# Mutating a minibinder against a bacterial KOW domain-containing protein

The target is a KOW domain-containing protein from bacteria, or possibly one domain of it.

Target sequence: MSFTSAADMIYAFRFLKLLTTSWDDTDAYKLGVIDGNGKVLKKPTTREEKNSYTIFIKLVFNIKRLLEKVPGGKTRLASYAAALFLIKEHTGMSEKRLAEMLEKFGYTMDDTNLQESWIINEEQLLPGRYKLIKDVASLETGEVIGRRGTYVSVIENCMPTDTIFNAHIYKVKHVNTHQMLYVSVGDIVR

Starting binder: DREEVRRLIRRIRRYLREIVRLVAKVLRSDDDSDESRRLLEELMEDVERIRQAMEKVIKILEEAEQ

Structure prediction before any mutation:
């Protein structure tokens, strides 16, 4: 329900760039977090390792692995990488330049998220107990780890841990299972 | 034009949300099933649509700078 913002374009650019990057050119590979096929080798522990394997990056890598199973999928992804590379070479396009052009064109980098009383400064999630209004699935397995109608808790003001497709993602704790979940504003109510 | 860029960005958001939905369905489906292959083809098509829409936005923005 948020309106279109320049951030959507930036996240689409990051998505395509990462999706079309060879496994061995990724930071996660260079740091030993994944192998040359994108399979996880170890749990990230250092700041650099965690930054190379964020929630967003995990999602994109899952998509990449799935698409590589399609007959001719690696070749089709390689052709998309080539097309994106040509755009970048001819235009000098970078993430920074794209953001600058969108701002000059009249778009803001701020997202118009839902205006909820339990979000402060347009990003912090207030402490409290929140009800899940949708099933929350693991980004790695697709299994439901938080059922609709159950509760999650936030102890202190919660900053987003990531942004996926222009939606702030919060790490919250399930009240009953004590498992950590990743939710957006659209997954919860107070 | 500014309205055309807005339409293209909305389309990109829609495809990205569809991709997330498709991934969840694929992860729950049987590997190598006809349904899994169909869902993966839809996923690949959405990726191409995003790429094409992004190319159009970039062209419009560059022309506006000229």
């Amino acid at each position: 329900m948020s309106f279109t913002s320049a951030a959507d374009m930036i996240y689409a650019f990051r998505f395509l760039k990462l999706l079309t990057t060879s496994w061995d050119d990724t930071d996660a590979y260079k740091l030993g977090v994944i192998d040359g096929n994108g399979k996880v080798l170890k749990k990230p522990t250092t700041r650099e390792e965690k930054n190379s394997y964020t929630i967003f990056i995990k999602l994109v890598f899952n998509i990449k692995r799935l698409l590589e199973k399609v007959p001719g999928g690696k070749t089709r992804l390689a052709s998309y990488a080539a097309a994106l590379f040509l755009i970048k070479e001819h235009t000098g396009m970078s993430e920074k330049r794209l953001a600058e052009m969108l701002e000059k064109f009249g778009y803001t980098m701020d997202d118009t998220n839902l205006q909820e009383s339990w979000i402060i400064n347009e990003e912090q999630l207030l402490p409290g107990r929140y009800k899940l209004i949708k099933d929350v699935a693991s980004l790695e397995t697709g299994e439901v780890i938080g059922r609709r109608g159950t509760y999650v808790s936030v102890i202190e003001n919660c900053m987003p841990t990531d942004t996926i497709f222009n939606a702030h993602i919060y790490k919250v704790k399930h009240v009953n299972t004590h498992q950590m979940l990743y939710v957006s504003v659209g997954d919860i109510v107070r | 034009d500014r309205e055309e860029v807005r339409r293209l960005i909305r389309r990109i958001r829609r495809y990205l949300r569809e991709i997330v939905r498709l991934v969840a369905k694929v992860l729950r489906s049987d590997d190598d099933s006809d349904e899994s292959r169909r869902l993966l083809e839809e996923l690949m098509e959405d990726v191409e649509r995003i790429r094409q829409a992004m190319e159009k936005v970039i062209k419009i923005l560059e022309e506006a700078e000229q």

All structures and binding outcomes here come from computation rather than measurement.

## Round 1: R13Y

What happens when tyrosine replaces arginine 13 in the binder's first helix?

Result: The predicted effect is strongly negative. R13 forms a salt bridge with target D8 and a hydrogen bond to the backbone of target F3, whereas the mutant cannot be placed reliably. Losing the positive charge opposite D8 is a likely cause. The starting design remains the incumbent, the best so far.

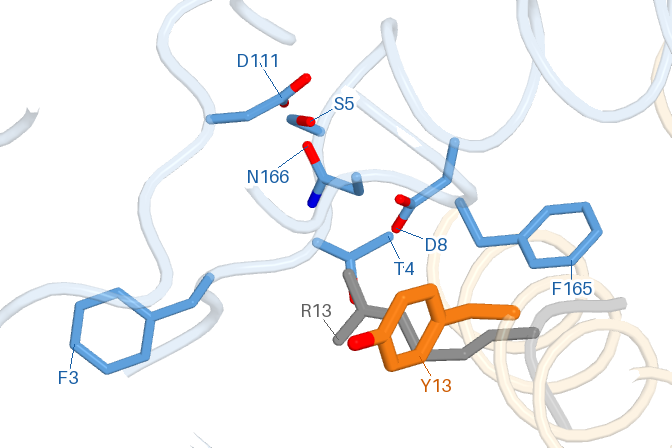
R13Y near target F3, D8 and F165, with the old side chain in gray, the new one in orange and target residues in blue. Here and below, any dashes link polar atoms that lie close in one sampled model; a bond that most other predictions lack is treated as absent in the text.

## Round 2: E62Q

Does it matter if E62Q removes a negative charge late in the second helix?

Result: The modelled interaction is essentially unchanged. E62 rests against target T91 and M101. Glutamine keeps only T91, while binder L43 picks up target I63. The charge appears dispensable, but the mutation is not kept.

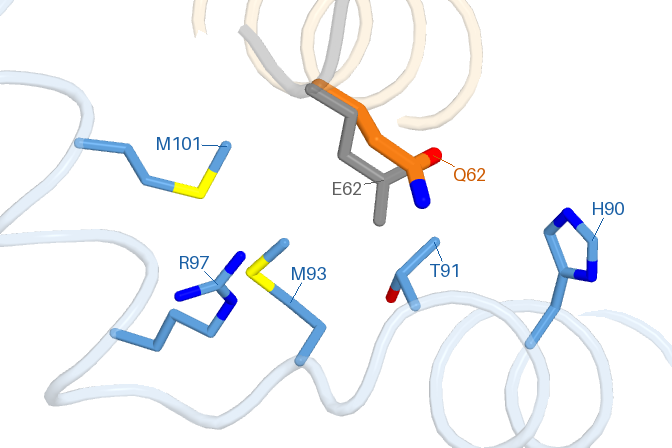
E62Q beside target T91, R97 and M101.

## Round 3: R28E, L40Y and A64G

How does the binder respond to R28E in the first helix, with L40Y and A64G in the second?

Result: The modelled interaction gets weaker, and the incumbent stays. Originally, R28 grazes target G142, L40 meets target L66 and V70, and A64 touches target F105. The mutant's placement is uncertain. A bulky tyrosine or a helix-loosening glycine could be responsible, but neither is tested alone.

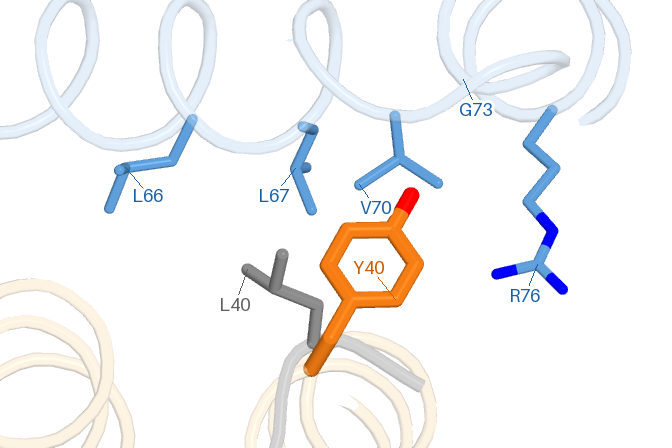
L40Y among target L66, L67 and V70.

## Round 4: I50Y

What does I50Y do by putting a phenol ring midway along the second helix?

Result: It has a large negative predicted effect and is dropped. I50 lies against target L16, and no dependable arrangement emerges with tyrosine. This greasy spot may lack room for the ring, or a partner for its hydroxyl.

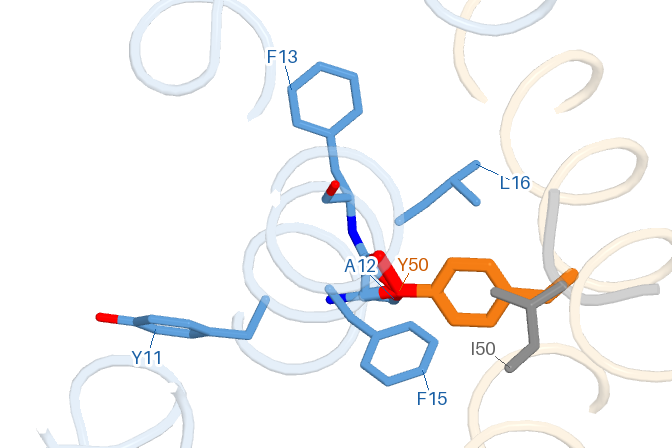
I50Y facing target A12, F15 and L16.

## Round 5: D1H, R10H and E48Q

What follows from combining D1H at the binder's tip, R10H in the first helix and E48Q in the second?

Result: Together their predicted effect is negative, so the incumbent holds. D1 and R10 only skim target F105 and T4, respectively, while E48 leans on target Y80. All of these mutations remove a charge, but without a trustworthy mutant complex, the contacts do not identify the cause.

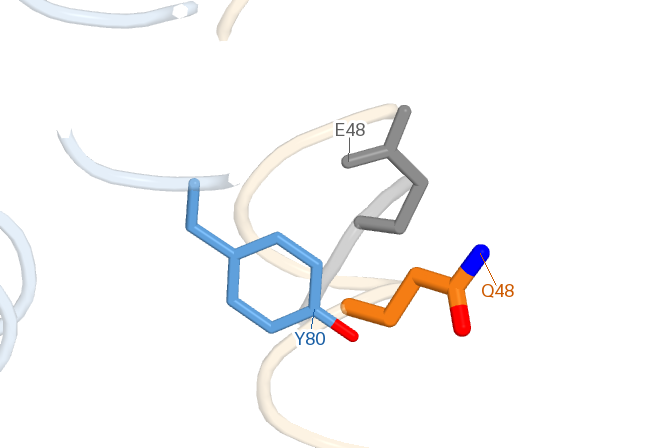
E48Q next to target Y80.

## Round 6: R13F

How does phenylalanine, a ring with no hydroxyl, fare in place of the first helix's R13?

Result: The modelled interaction gets much weaker, and R13F is discarded. The mutant has no clear docking position. Like tyrosine, phenylalanine cannot reproduce the salt bridge to target D8, which suggests that the hydroxyl is not the main problem in round 1.

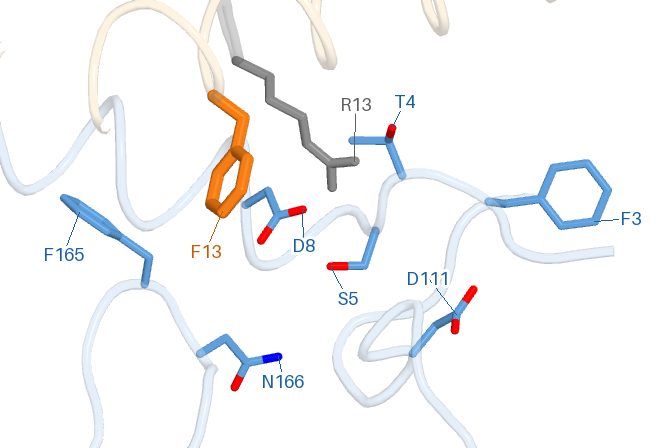
R13F near target F3, D8 and F165.

## Round 7: R13H, V20M and L43Y

What if the first helix takes R13H and V20M while the second takes L43Y?

Result: The predicted effect is sharply negative, and none is retained. In the incumbent, R13 pairs with target D8, V20 touches target F165 and L43 meets target L67; the mutant's contacts are uncertain. Short, mostly neutral histidine is probably a poor substitute for arginine, although the other mutations may contribute.

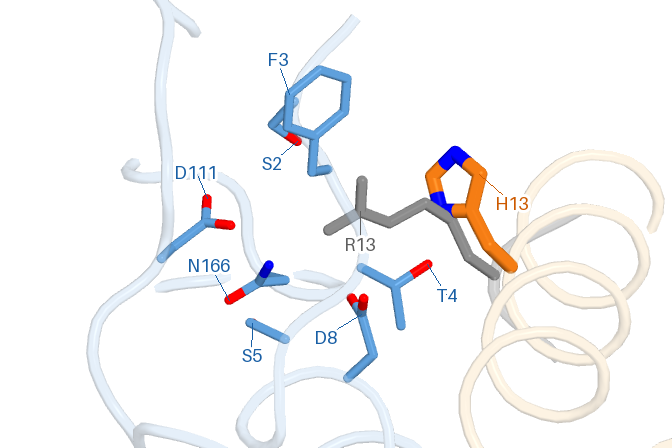
R13H, with the variant overlaid on the earlier design's pose, near target F3, T4 and D8.

## Round 8: A64V

Does A64V, adding bulk near the end of the second helix, make a difference?

Result: The predicted effect is neutral. Alanine and valine both touch target F105, so the extra carbons find no new partner. The incumbent keeps alanine.

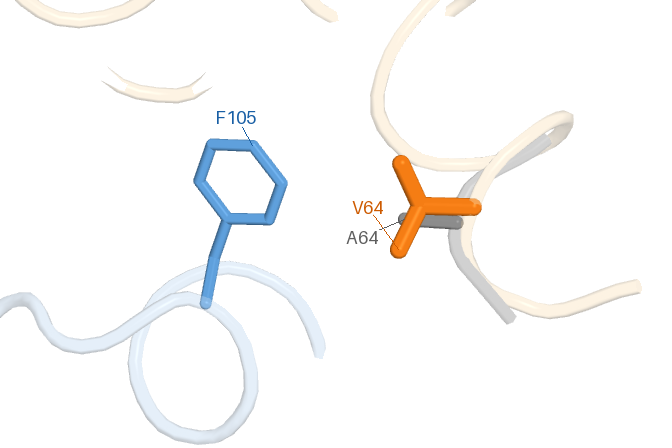
A64V alongside target F105.

## Round 9: R28A

What comes of trimming a long, charged side chain from the end of the first helix with R28A?

Result: The modelled interaction stays about level. Arginine brushes target G142 and alanine settles against the same loop residue, suggesting that the charge adds little. R28 stays.

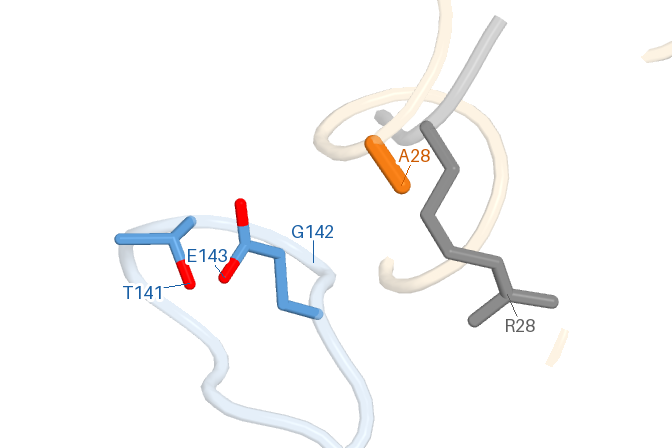
R28A by target T141, G142 and E143.

## Round 10: R2T and I50F

How do R2T, early in the first helix, and I50F, in the second, work together?

Result: The pair weakens the modelled interaction and is set aside. R2 lies against target F105 and makes a backbone hydrogen bond with target Y107, while I50 contacts target L16. The mutant finds no convincing fit. As with I50Y, a ring may crowd position 50, though R2T could also be costly.

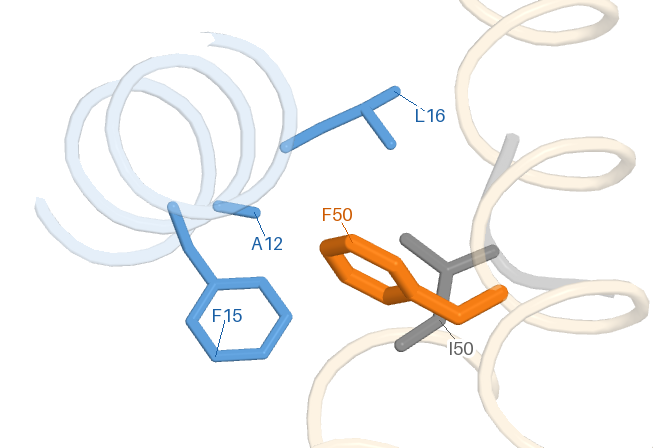
I50F facing target A12, F15 and L16.

## Round 11: L16F

What does L16F change by placing an aromatic ring midway along the binder's first helix?

Result: The modelled interaction gets stronger. Leucine contacts target A12, F15 and F165; phenylalanine keeps F15 and F165 and trades A12 for L59. The ring plausibly suits this aromatic, hydrophobic patch.

Elsewhere, binder I9 gains target M9, binder I50 gains target F15, and binder V20 shifts from target F165 to L59. This mutant becomes the incumbent.

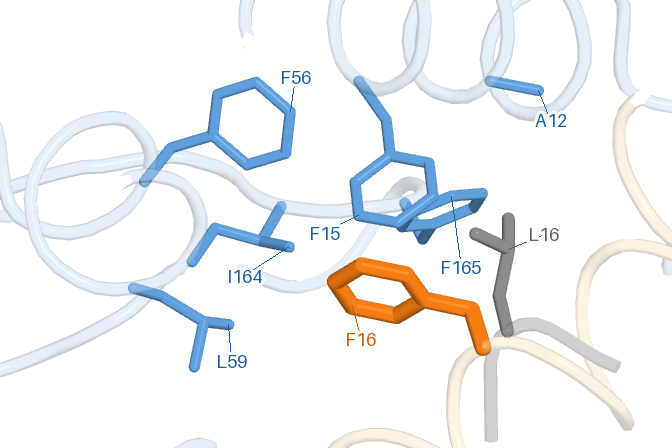
L16F among target F15, L59 and F165.

## Round 12: M54F and E62I

What happens when the second helix receives both M54F and E62I?

Result: The predicted effect is strongly positive, and both carry forward. F54 keeps methionine's contacts with target M9, A12, F13 and L16 and also reaches L98. I62 touches target T91 and M101, where the incumbent's glutamate touches only T91.

The rigid ring may fill its hydrophobic pocket more fully, and isoleucine may suit M101 better than polar glutamate or glutamine, but their contributions cannot be separated. The gain comes despite losses elsewhere, including the salt bridge from binder E41 to target R76.

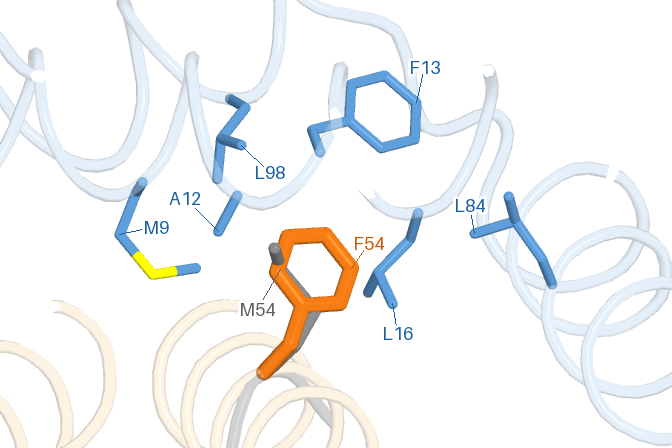
M54F surrounded by target M9, F13, L16 and L98.

## Round 13: V20L, E48D and R51M

How does V20L in the first helix combine with E48D and R51M in the second?

Result: The modelled interaction strengthens, giving a new incumbent. V20 has no consistent partner by this stage, whereas the longer leucine reaches target L59. D48 preserves glutamate's packing and hydrogen bond with target Y80. R51 touches only Y80, while methionine adds target L16, A83 and L84.

Better coverage of nonpolar surface is a reasonable explanation, though no single mutation can take the credit.

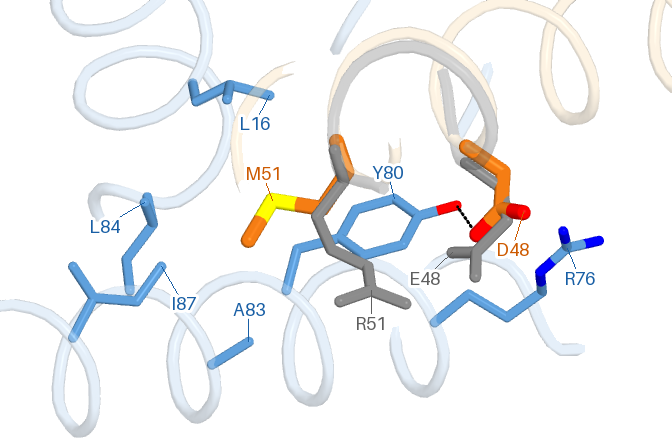
R51M and E48D near target L16, Y80, A83 and L84.

## Round 14: R17F

Does exchanging a charge for a ring with R17F, in the first helix, alter the prediction?

Result: There is no appreciable change in the modelled interaction. R17 makes no lasting contact, while phenylalanine reaches target F165. Binder R13 also gains F165, and binder F16 gains target F56. These added contacts do not explain the flat outcome, and the incumbent stands.

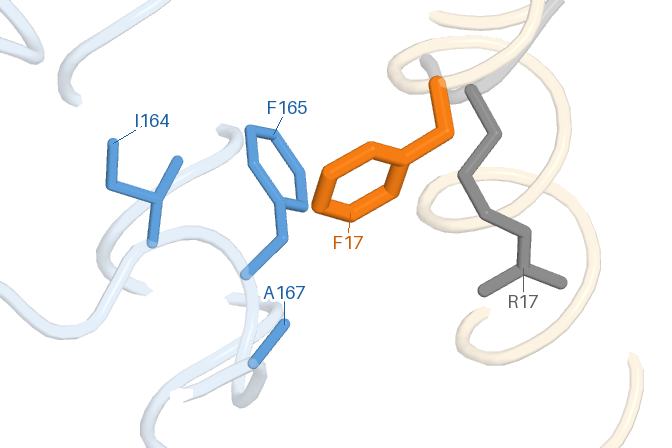
R17F beside target I164, F165 and A167.

## Round 15: L40R

What does L40R do by introducing a positive charge early in the second helix?

Result: Its predicted effect is negligible, and it is not adopted. Leucine contacts target L66 and V70; arginine contacts L66 and K69, and binder D31 forms a salt bridge with that lysine. Arginine's flexible hydrocarbon stem may partly stand in for leucine.

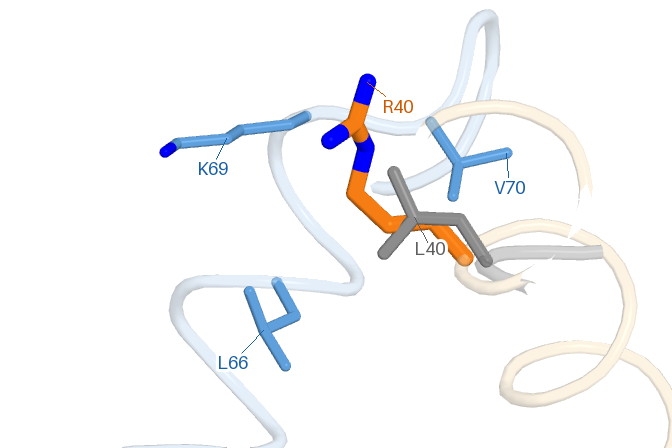
L40R near target L66, K69 and V70.

## The resulting design: L16F, V20L, E48D, R51M, M54F and E62I

The best design overall is the incumbent from round 13. Its modelled interaction is much stronger than that of the starting binder, and its interface is predicted with confidence.

Final sequence: DREEVRRLIRRIRRYFREILRLVAKVLRSDDDSDESRRLLEELMEDVDRIMQAFEKVIKILIEAEQ

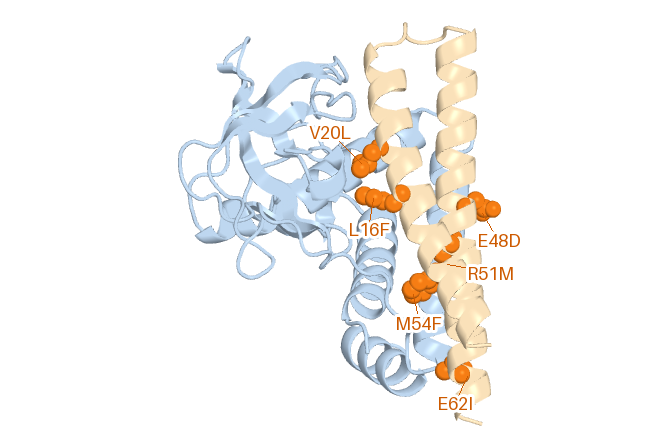
The whole final complex, with the target in pale blue, the binder in pale orange and the mutated side chains as orange spheres.

## What this target wants from a binder

The predictions favor a broad hydrophobic face spanning both helices. Phenylalanine suits binder position 16, against target F15, I164 and F165, and is the only gain traced to a single mutation. Favored as a pair are binder F54, in the pocket lined by target M9, F13, L16 and L98, and binder I62, against target T91 and M101. Favored as a group are binder L20 on target L59, and binder D48 and M51 around target Y80. Nonpolar binder residues V23, L43, M44, V47 and L61 extend this face over target L66, L67 and F105.

Alongside that surface, the predictions favor keeping arginine at binder position 13, opposite target D8: every variant replacing it has a much weaker modelled interaction, although only ring-bearing substitutes are tried. They also favor isoleucine at position 50, avoiding tyrosine and possibly phenylalanine. Single mutations at binder positions 17, 28, 40 and 64 change little. Added bulk appears useful where the target has hydrophobic space to fill, provided the salt bridge to D8 is preserved.